# Mutating an antibody Fv against a bacterial carrier domain

The target was a bacterial carrier domain-containing protein, or possibly one domain of it. The antibody Fv sat on a mostly helical site formed by both ends of the target chain and a nearby loop.

Target sequence: MVRMEQIKEQLVFFLQNEIFDSSIRIDPDTDLFETGFDSFSLVKLLVFIEKKYNLRIPEEKLTEDTLRDVNRISELIYAFQKD

Starting Fv: VH: EVQLVQSGAEVKKPGASVKVSCKASGYTFDIYAIYWVRQAPGQGLEWIGEIFVGNGKKNFNEKFKSRATLTVDTSTSTAYLELSSLRSEDTAVYYCARLNYLNYWGQGTLVTVSS VL: DIQMTQSPSSLSASVGDRVTITCKASQNIYKALAWFQQKPGKAPKGLIRSASYLESGVPSRFSGSGSGTDFTLTISSLQPEDFATYYCQQDWNNPVTFGQGTKVEIK

Structure prediction before any mutation:
Amino acid sequence: MVRMEQIKEQLVFFLQNEIFDSSIRIDPDTDLFETGFDSFSLVKLLVFIEKKYNLRIPEEKLTEDTLRDVNRISELIYAFQKD
Amino acid sequence: EVQLVQSGAEVKKPGASVKVSCKASGYTFDIYAIYWVRQAPGQGLEWIGEIFVGNGKKNFNEKFKSRATLTVDTSTSTAYLELSSLRSEDTAVYYCARLNYLNYWGQGTLVTVSS
Amino acid sequence: DIQMTQSPSSLSASVGDRVTITCKASQNIYKALAWFQQKPGKAPKGLIRSASYLESGVPSRFSGSGSGTDFTLTISSLQPEDFATYYCQQDWNNPVTFGQGTKVEIK
Repeated sequence: MVRMEQIKEQLVFFLQNEIFDSSIRIDPDTDLFETGFDSFSLVKLLVFIEKKYNLRIPEEKLTEDTLRDVNRISELIYAFQKD
Repeated sequence: EVQLVQSGAEVKKPGASVKVSCKASGYTFDIYAIYWVRQAPGQGLEWIGEIFVGNGKKNFNEKFKSRATLTVDTSTSTAYLELSSLRSEDTAVYYCARLNYLNYWGQGTLVTVSS
Repeated sequence: DIQMTQSPSSLSASVGDRVTITCKASQNIYKALAWFQQKPGKAPKGLIRSASYLESGVPSRFSGSGSGTDFTLTISSLQPEDFATYYCQQDWNNPVTFGQGTKVEIK
């Protein structure tokens, strides 16, 4: 099981390298929706989460508030991790 | 507002068990982990473990794993720590907390273990 | 286990002084460090998360810096209400561990 601070590091790396242009800096407090995170980005993120952490976050927990930044996303991943 | 309210102080004899409650309000209880931390008199903070409310998974400091039980009751939004086979060294204030991104602590529960 | 070592264990300072507390991790914890303030008889209160991010409602005179193994909490202008014990905490690996604490006394 991966602790939240490690999840934060892994998410920042993923977002920076797979979602956003190198000219956009991502840190845990960056508002993702104000930086161009769209429905296509969300699908890629959920695929990453499933493959990396072997989990699916319940759809009702996926809201603009809970997905706004890496802090909030990492807390969801942490809360729903299994073995 | 987010609140974590703990049960009152306990006095126990060596070998007994104690169960401390932590009632949460002001947030969606089933999303977040609840941490348990203790502090012996005049000492620092020690992590006991955590429980993931959404699936009931637990993570323990190995020091406590054989004696500590973490549970939740989602119907009352309450987490519990039970510590068995108490020793005098277990005398401490026991805290529940929601930590990491947003930081909230219960008021603490003094557990005194004495002959 | 990751050992967290704070320095100094205690200090006395005057109102208005710049106070610096350090925390050293026994291995690389990247930025997985938090600072807490605890007043006598009270639960700890979060000050800094992820080494440098100020918690909501915490005065701007508090700041954190560092990464890897060496971290610093700074109070730029000490106030009477800053009398407390300060703890660092790592949350990189299990078990979660805290520093031994630094007691700050106001002269």

All structures and binding outcomes here were predicted computationally rather than measured. Numbering is sequential along each chain. Antibody residues are marked VH or VL, and all others belong to the target.

At the start, VH Glu50 and VL Asp91 formed salt bridges with target Arg3. VH Phe52 rested against Met1, Tyr78 and Ala79, while VL Trp92 lay along the N-terminal helix. Each trial was built on, and compared with, the best design so far, called the reference.

## CDR-H1 and CDR-H2 near target Lys61

In the first trial, VH D30E/Y35W was predicted to compromise affinity. VH Asp30 had formed a salt bridge with Lys61, which the longer glutamate lost despite its identical charge. VH Trp35 only grazed Arg3, where tyrosine had made a hydrogen bond. Either mutation could have been responsible, and neither was kept.

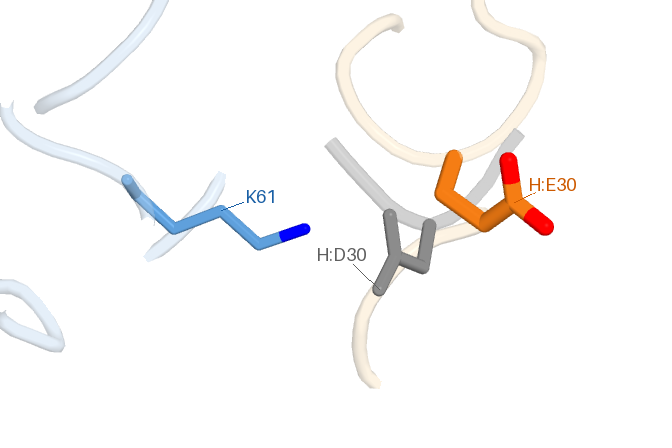
VH D30E near Lys61, with the old side chain gray, the new one orange and the target blue. Only one of the repeated predictions is pictured each time, with dashes for its possible hydrogen bonds; some don't hold up in repeat predictions, and the text doesn't count them.

For VH F29K/G54Y, the predicted outcome was a gain of affinity. Neither original residue had touched the target consistently, but VH Lys29 now leaned on Arg72, and VH Tyr54 on Lys61 and Phe80. The broader footprint may have helped, though neither mutation could be credited alone. This design became the reference.

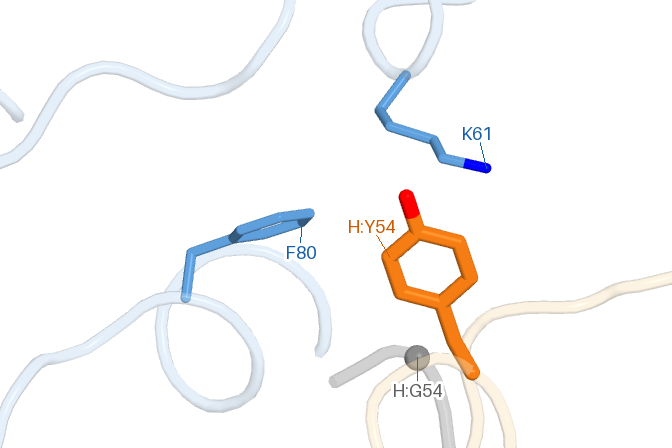
VH G54Y beside target Lys61 and Phe80, with the old binder overlaid on the new pose.

VH Y54V made for an essentially unchanged binder in the model. The smaller valine gave up Phe80 and scarcely reached Lys61, suggesting that the aromatic ring was dispensable here. The reference kept tyrosine.

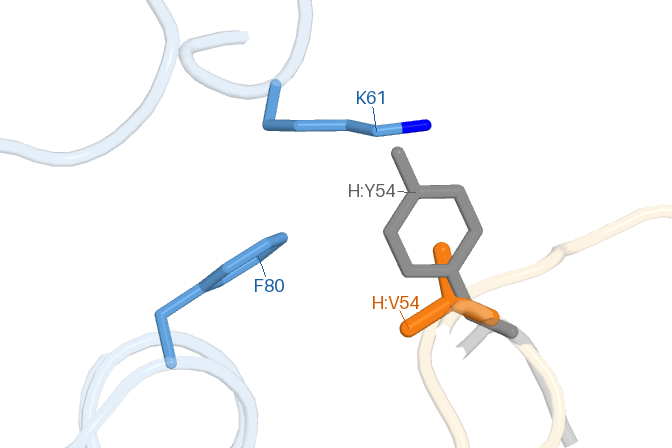
VH Y54V with target Lys61 and Phe80.

## The target's terminal helices

VL Y30R was expected to leave binding about the same. Like the tyrosine before it, this CDR-L1 arginine lay against Glu9, and it added a salt bridge. Such pairs often gain little because both charges must shed water, which may have applied here. It was not adopted.

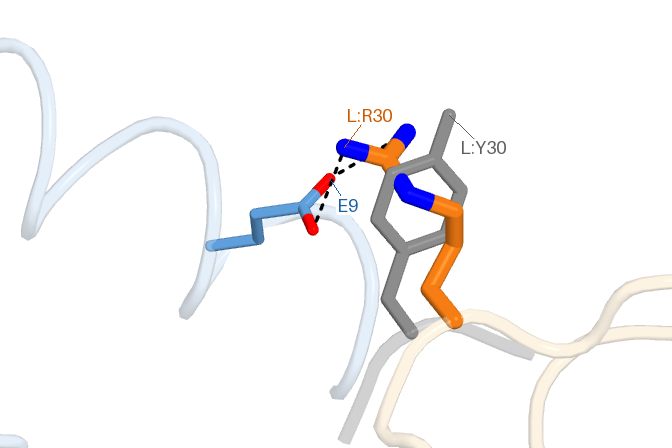
VL Y30R beside target Glu9.

For the VH E50I/N59Y variant, predicted binding was far weaker than the reference's. In CDR-H2, VH Glu50 had paired with Arg3 and, like VH Asn59, hydrogen-bonded to Tyr78. The variant could not be placed reliably on the target and was dropped. Isoleucine offers neither charge nor side-chain hydrogen bonds, a plausible but unisolated cause.

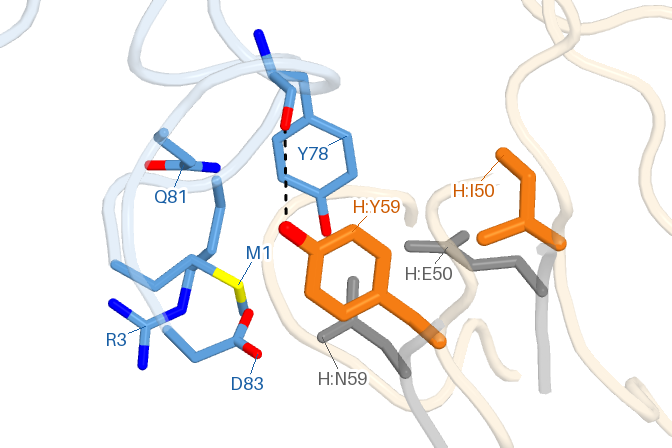
VH E50I/N59Y with target Met1, Arg3, Tyr78, Gln81 and Asp83.

The VH F52D/VL N94Q pair severely compromised computed affinity and was discarded. VH Phe52 had covered Tyr78 and Ala79, while VL Asn94 had only brushed Arg3. Neither replacement held a steady contact. Putting a small, charged aspartate at a hydrophobic patch seemed the likelier problem.

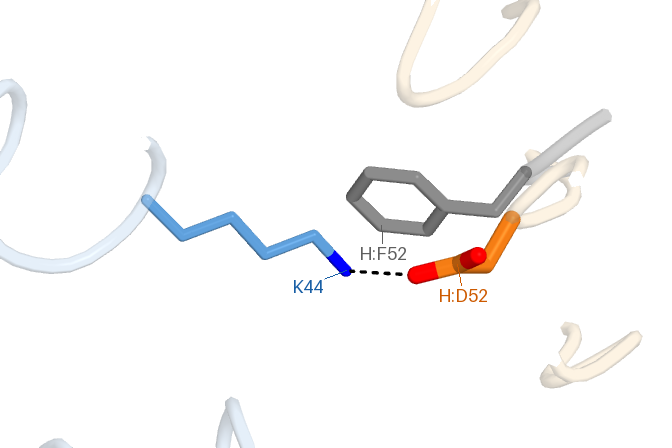
VH F52D with target Lys44, the old binder superimposed on the new pose.

For VH N100W/VL N93H, the prediction was a large loss of affinity. In CDR-H3, VH Asn100 had touched Met4 and hydrogen-bonded to Lys8 and the Asn71 backbone. Tryptophan lay against Met4 and Glu75 but made neither bond. VL His93 also lost the asparagine's hydrogen bond to Gln6, so both chains gave up polar contacts. The reference stood.

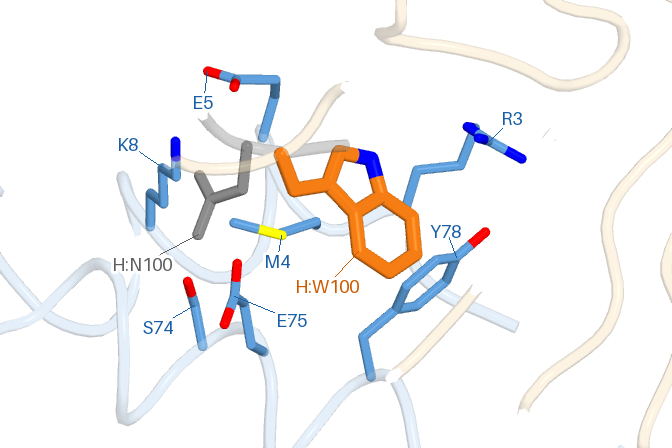
VH N100W among target residues including Met4, Lys8 and Glu75.

VH K29N/VL W92S gave a binder modelled as comparable to the reference. VH Asn29 exchanged the Arg72 contact for a hydrogen bond to Asp65 and contact with Thr66. VL Ser92 hardly reached Gln6, which tryptophan had engaged, and VL Asn93 lost its bond to that residue. Both positions may have been tolerant, or gains may have offset losses. Neither mutation was carried forward.

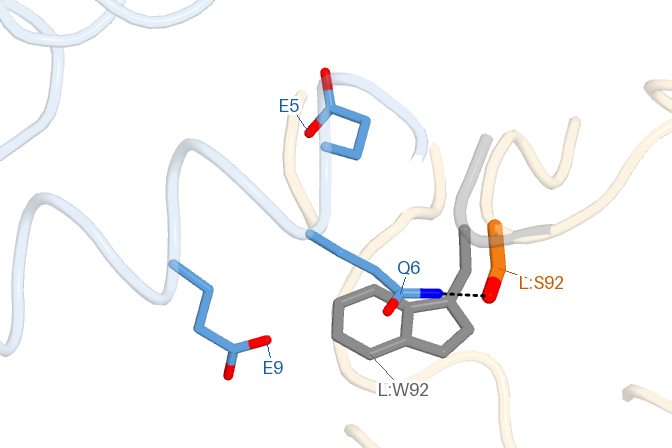
VL W92S beside target Glu5, Gln6 and Glu9.

VH K57I/VL N93Q was expected to weaken binding greatly. VH Lys57 had hydrogen-bonded to the Gln81 backbone, whereas isoleucine simply rested against Met1 and Lys82. VL Gln93 lost the bond to Gln6, and the salt bridge from VH Arg98 to Glu75 also disappeared. New packing apparently did not repay these polar losses, and the pair was rejected.

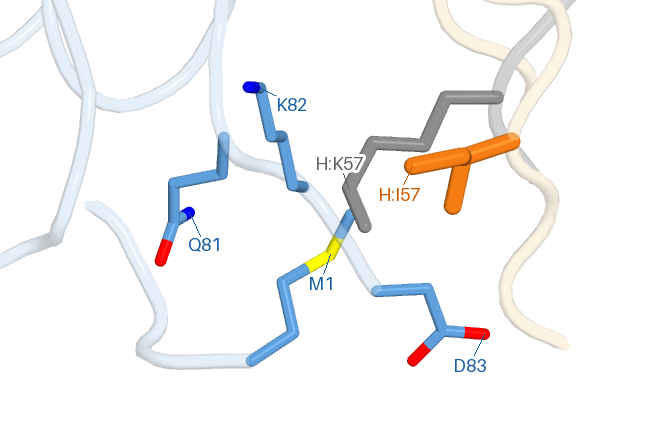
VH K57I with target Met1, Gln81, Lys82 and Asp83, the old binder overlaid on the new pose.

For VH Y54L/N100D, computed binding was weaker than the reference's. VH Leu54 preserved the contacts with Lys61 and Phe80, but VH Asp100 kept none of the asparagine's. Since valine had been tolerated at VH position 54, suspicion fell on the aspartate, whose charge may have been unwelcome near Glu5 and Glu75. Both mutations were left behind.

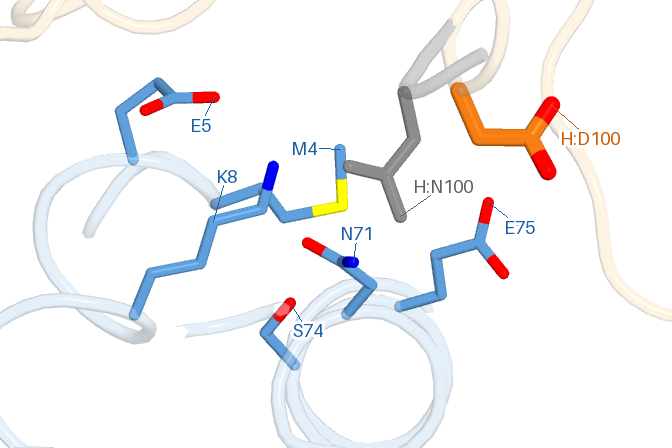
VH N100D among target residues including Glu5, Lys8, Asn71 and Glu75.

The VH E50T/VL S50G mutations sharply reduced predicted affinity and were not kept. They removed the VH carboxylate that held Arg3 and Tyr78, along with a VL hydroxyl bonded to Glu5. No dependable pose emerged. This again implicated VH Glu50, although another mutation had accompanied its replacement each time.

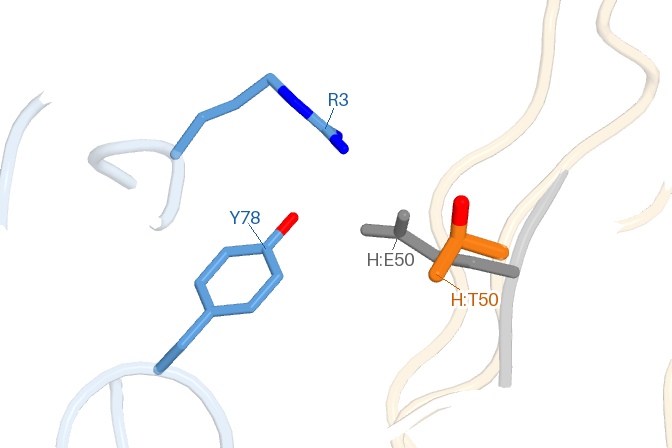
VH E50T with target Arg3 and Tyr78, the variant superimposed on the earlier pose.

For VH A33I/VL Y30G, the predicted outcome was higher affinity. VH Ala33 had only skimmed Glu75, while the larger isoleucine reached Tyr78, and neighboring VH Tyr32 gained Glu75 and Leu76. VL Gly30 gave up Glu9. Better hydrophobic filling against the C-terminal helix was a reasonable explanation, though the glycine may have contributed. Both mutations entered the reference.

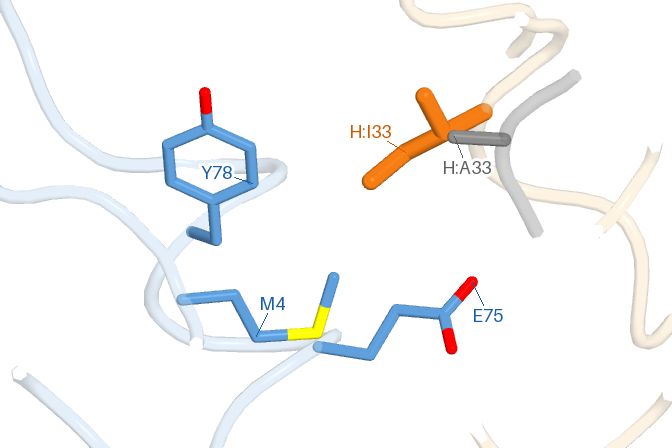
VH A33I with target Met4, Glu75 and Tyr78.

## CDR-H3 and the neighboring VL loops

VH Y101L made for a worse predicted binder and was set aside. Leucine touched Asn71 and Arg72 just as tyrosine had, so the local contacts did not explain the result. Farther away, VH Asn55 lost a hydrogen bond to the Ala79 backbone.

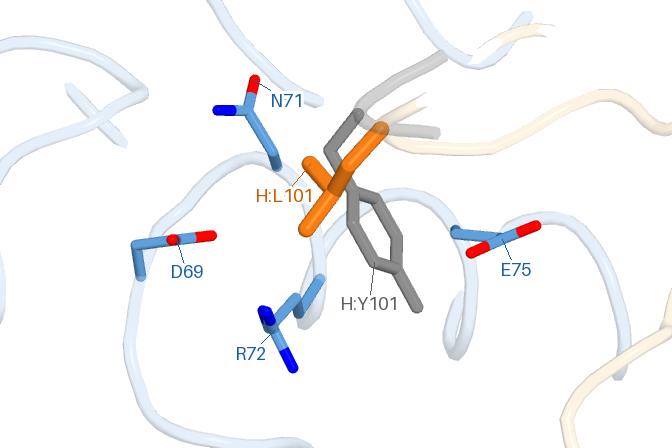
VH Y101L near target Asp69, Asn71, Arg72 and Glu75.

VL Y53I was expected to strengthen binding. In CDR-L2, isoleucine lay on the same loop residues as tyrosine: Asp27, Pro28 and Asp29. A compact, branched side chain may have fitted them better, but the contacts gave no clear reason. The variant became the reference.

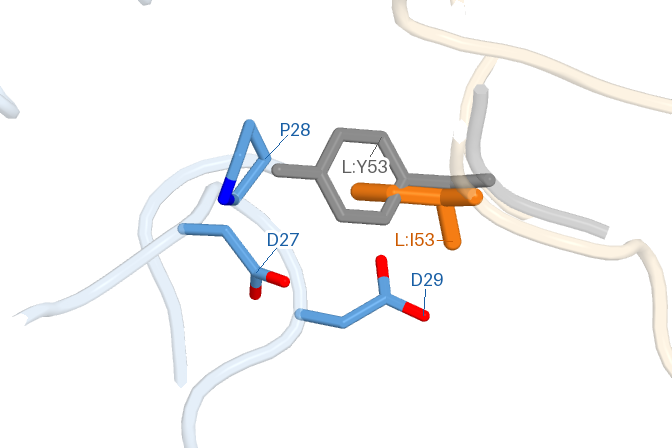
VL Y53I against target Asp27, Pro28 and Asp29.

For VH N100F, modelled binding was weaker than the reference's. Phenylalanine touched Met4, Glu5, Lys8, Asn71 and Glu75, yet sacrificed the hydrogen bonds to Lys8 and the Asn71 backbone. This single mutation suggested that those bonds mattered more than broad contact, consistent with the tryptophan and aspartate trials. Asparagine stayed.

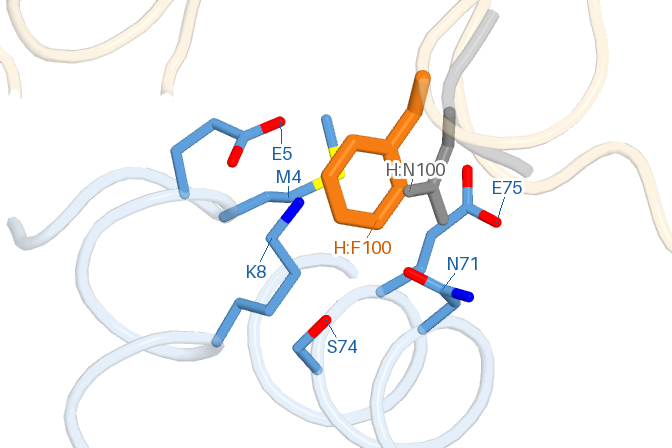
VH N100F among target residues including Met4, Lys8 and Asn71.

The VH Y101L/VL V96R pair was predicted to compromise affinity heavily and was rejected. VH Leu101 again retained Asn71 and Arg72. In CDR-L3, VL Arg96 put a positive charge beside Arg3, which valine had merely grazed. Repulsion plausibly explained why the loss exceeded that of VH Y101L alone on the previous reference.

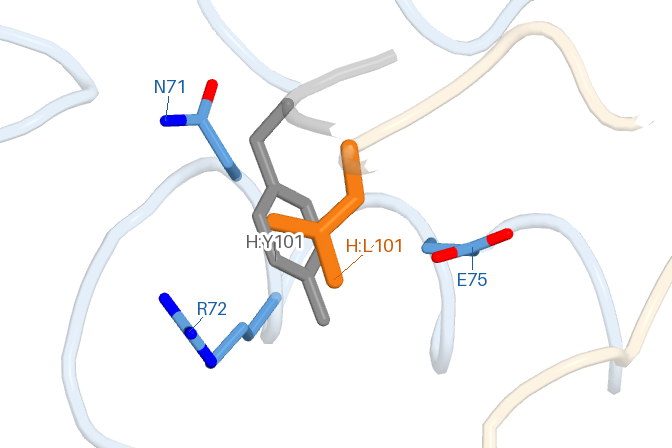
VH Y101L with target Asn71, Arg72 and Glu75.

## The whole interface

The best design carried VH F29K/A33I/G54Y and VL Y30G/Y53I, and was predicted to bind far better than the starting Fv, with a confidently modelled interface.

Final Fv: VH: EVQLVQSGAEVKKPGASVKVSCKASGYTKDIYIIYWVRQAPGQGLEWIGEIFVYNGKKNFNEKFKSRATLTVDTSTSTAYLELSSLRSEDTAVYYCARLNYLNYWGQGTLVTVSS VL: DIQMTQSPSSLSASVGDRVTITCKASQNIGKALAWFQQKPGKAPKGLIRSASILESGVPSRFSGSGSGTDFTLTISSLQPEDFATYYCQQDWNNPVTFGQGTKVEIK

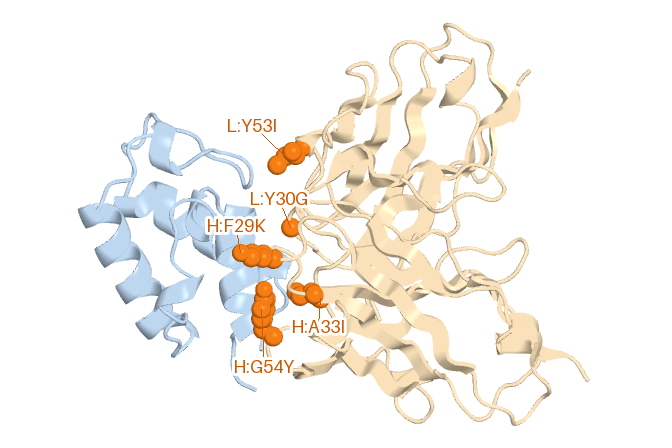
The final complex, with the target pale blue, the binder pale orange and the side chains that differ from the start as orange spheres.

The predictions favored acidic partners for target Arg3, supplied by VH Glu50 and the untested VL Asp91. Around Tyr78 and Ala79, they favored designs with hydrophobic side chains, VH Ile33 and VH Phe52, although that evidence came from paired mutations. Single mutations supported a small, neutral hydrogen-bonding residue at VH Asn100, tyrosine over leucine at VH position 101, and isoleucine over tyrosine at VL position 53. VH position 54 and VL position 30 were more forgiving.

The changes to avoid, by these predictions, were removing the acid or adding a positive charge beside Arg3, placing a charge on the Tyr78 and Ala79 patch, replacing VH Lys57 and VL Asn93 together, and trading the hydrogen bonds of VH Asn100 for bulk or negative charge.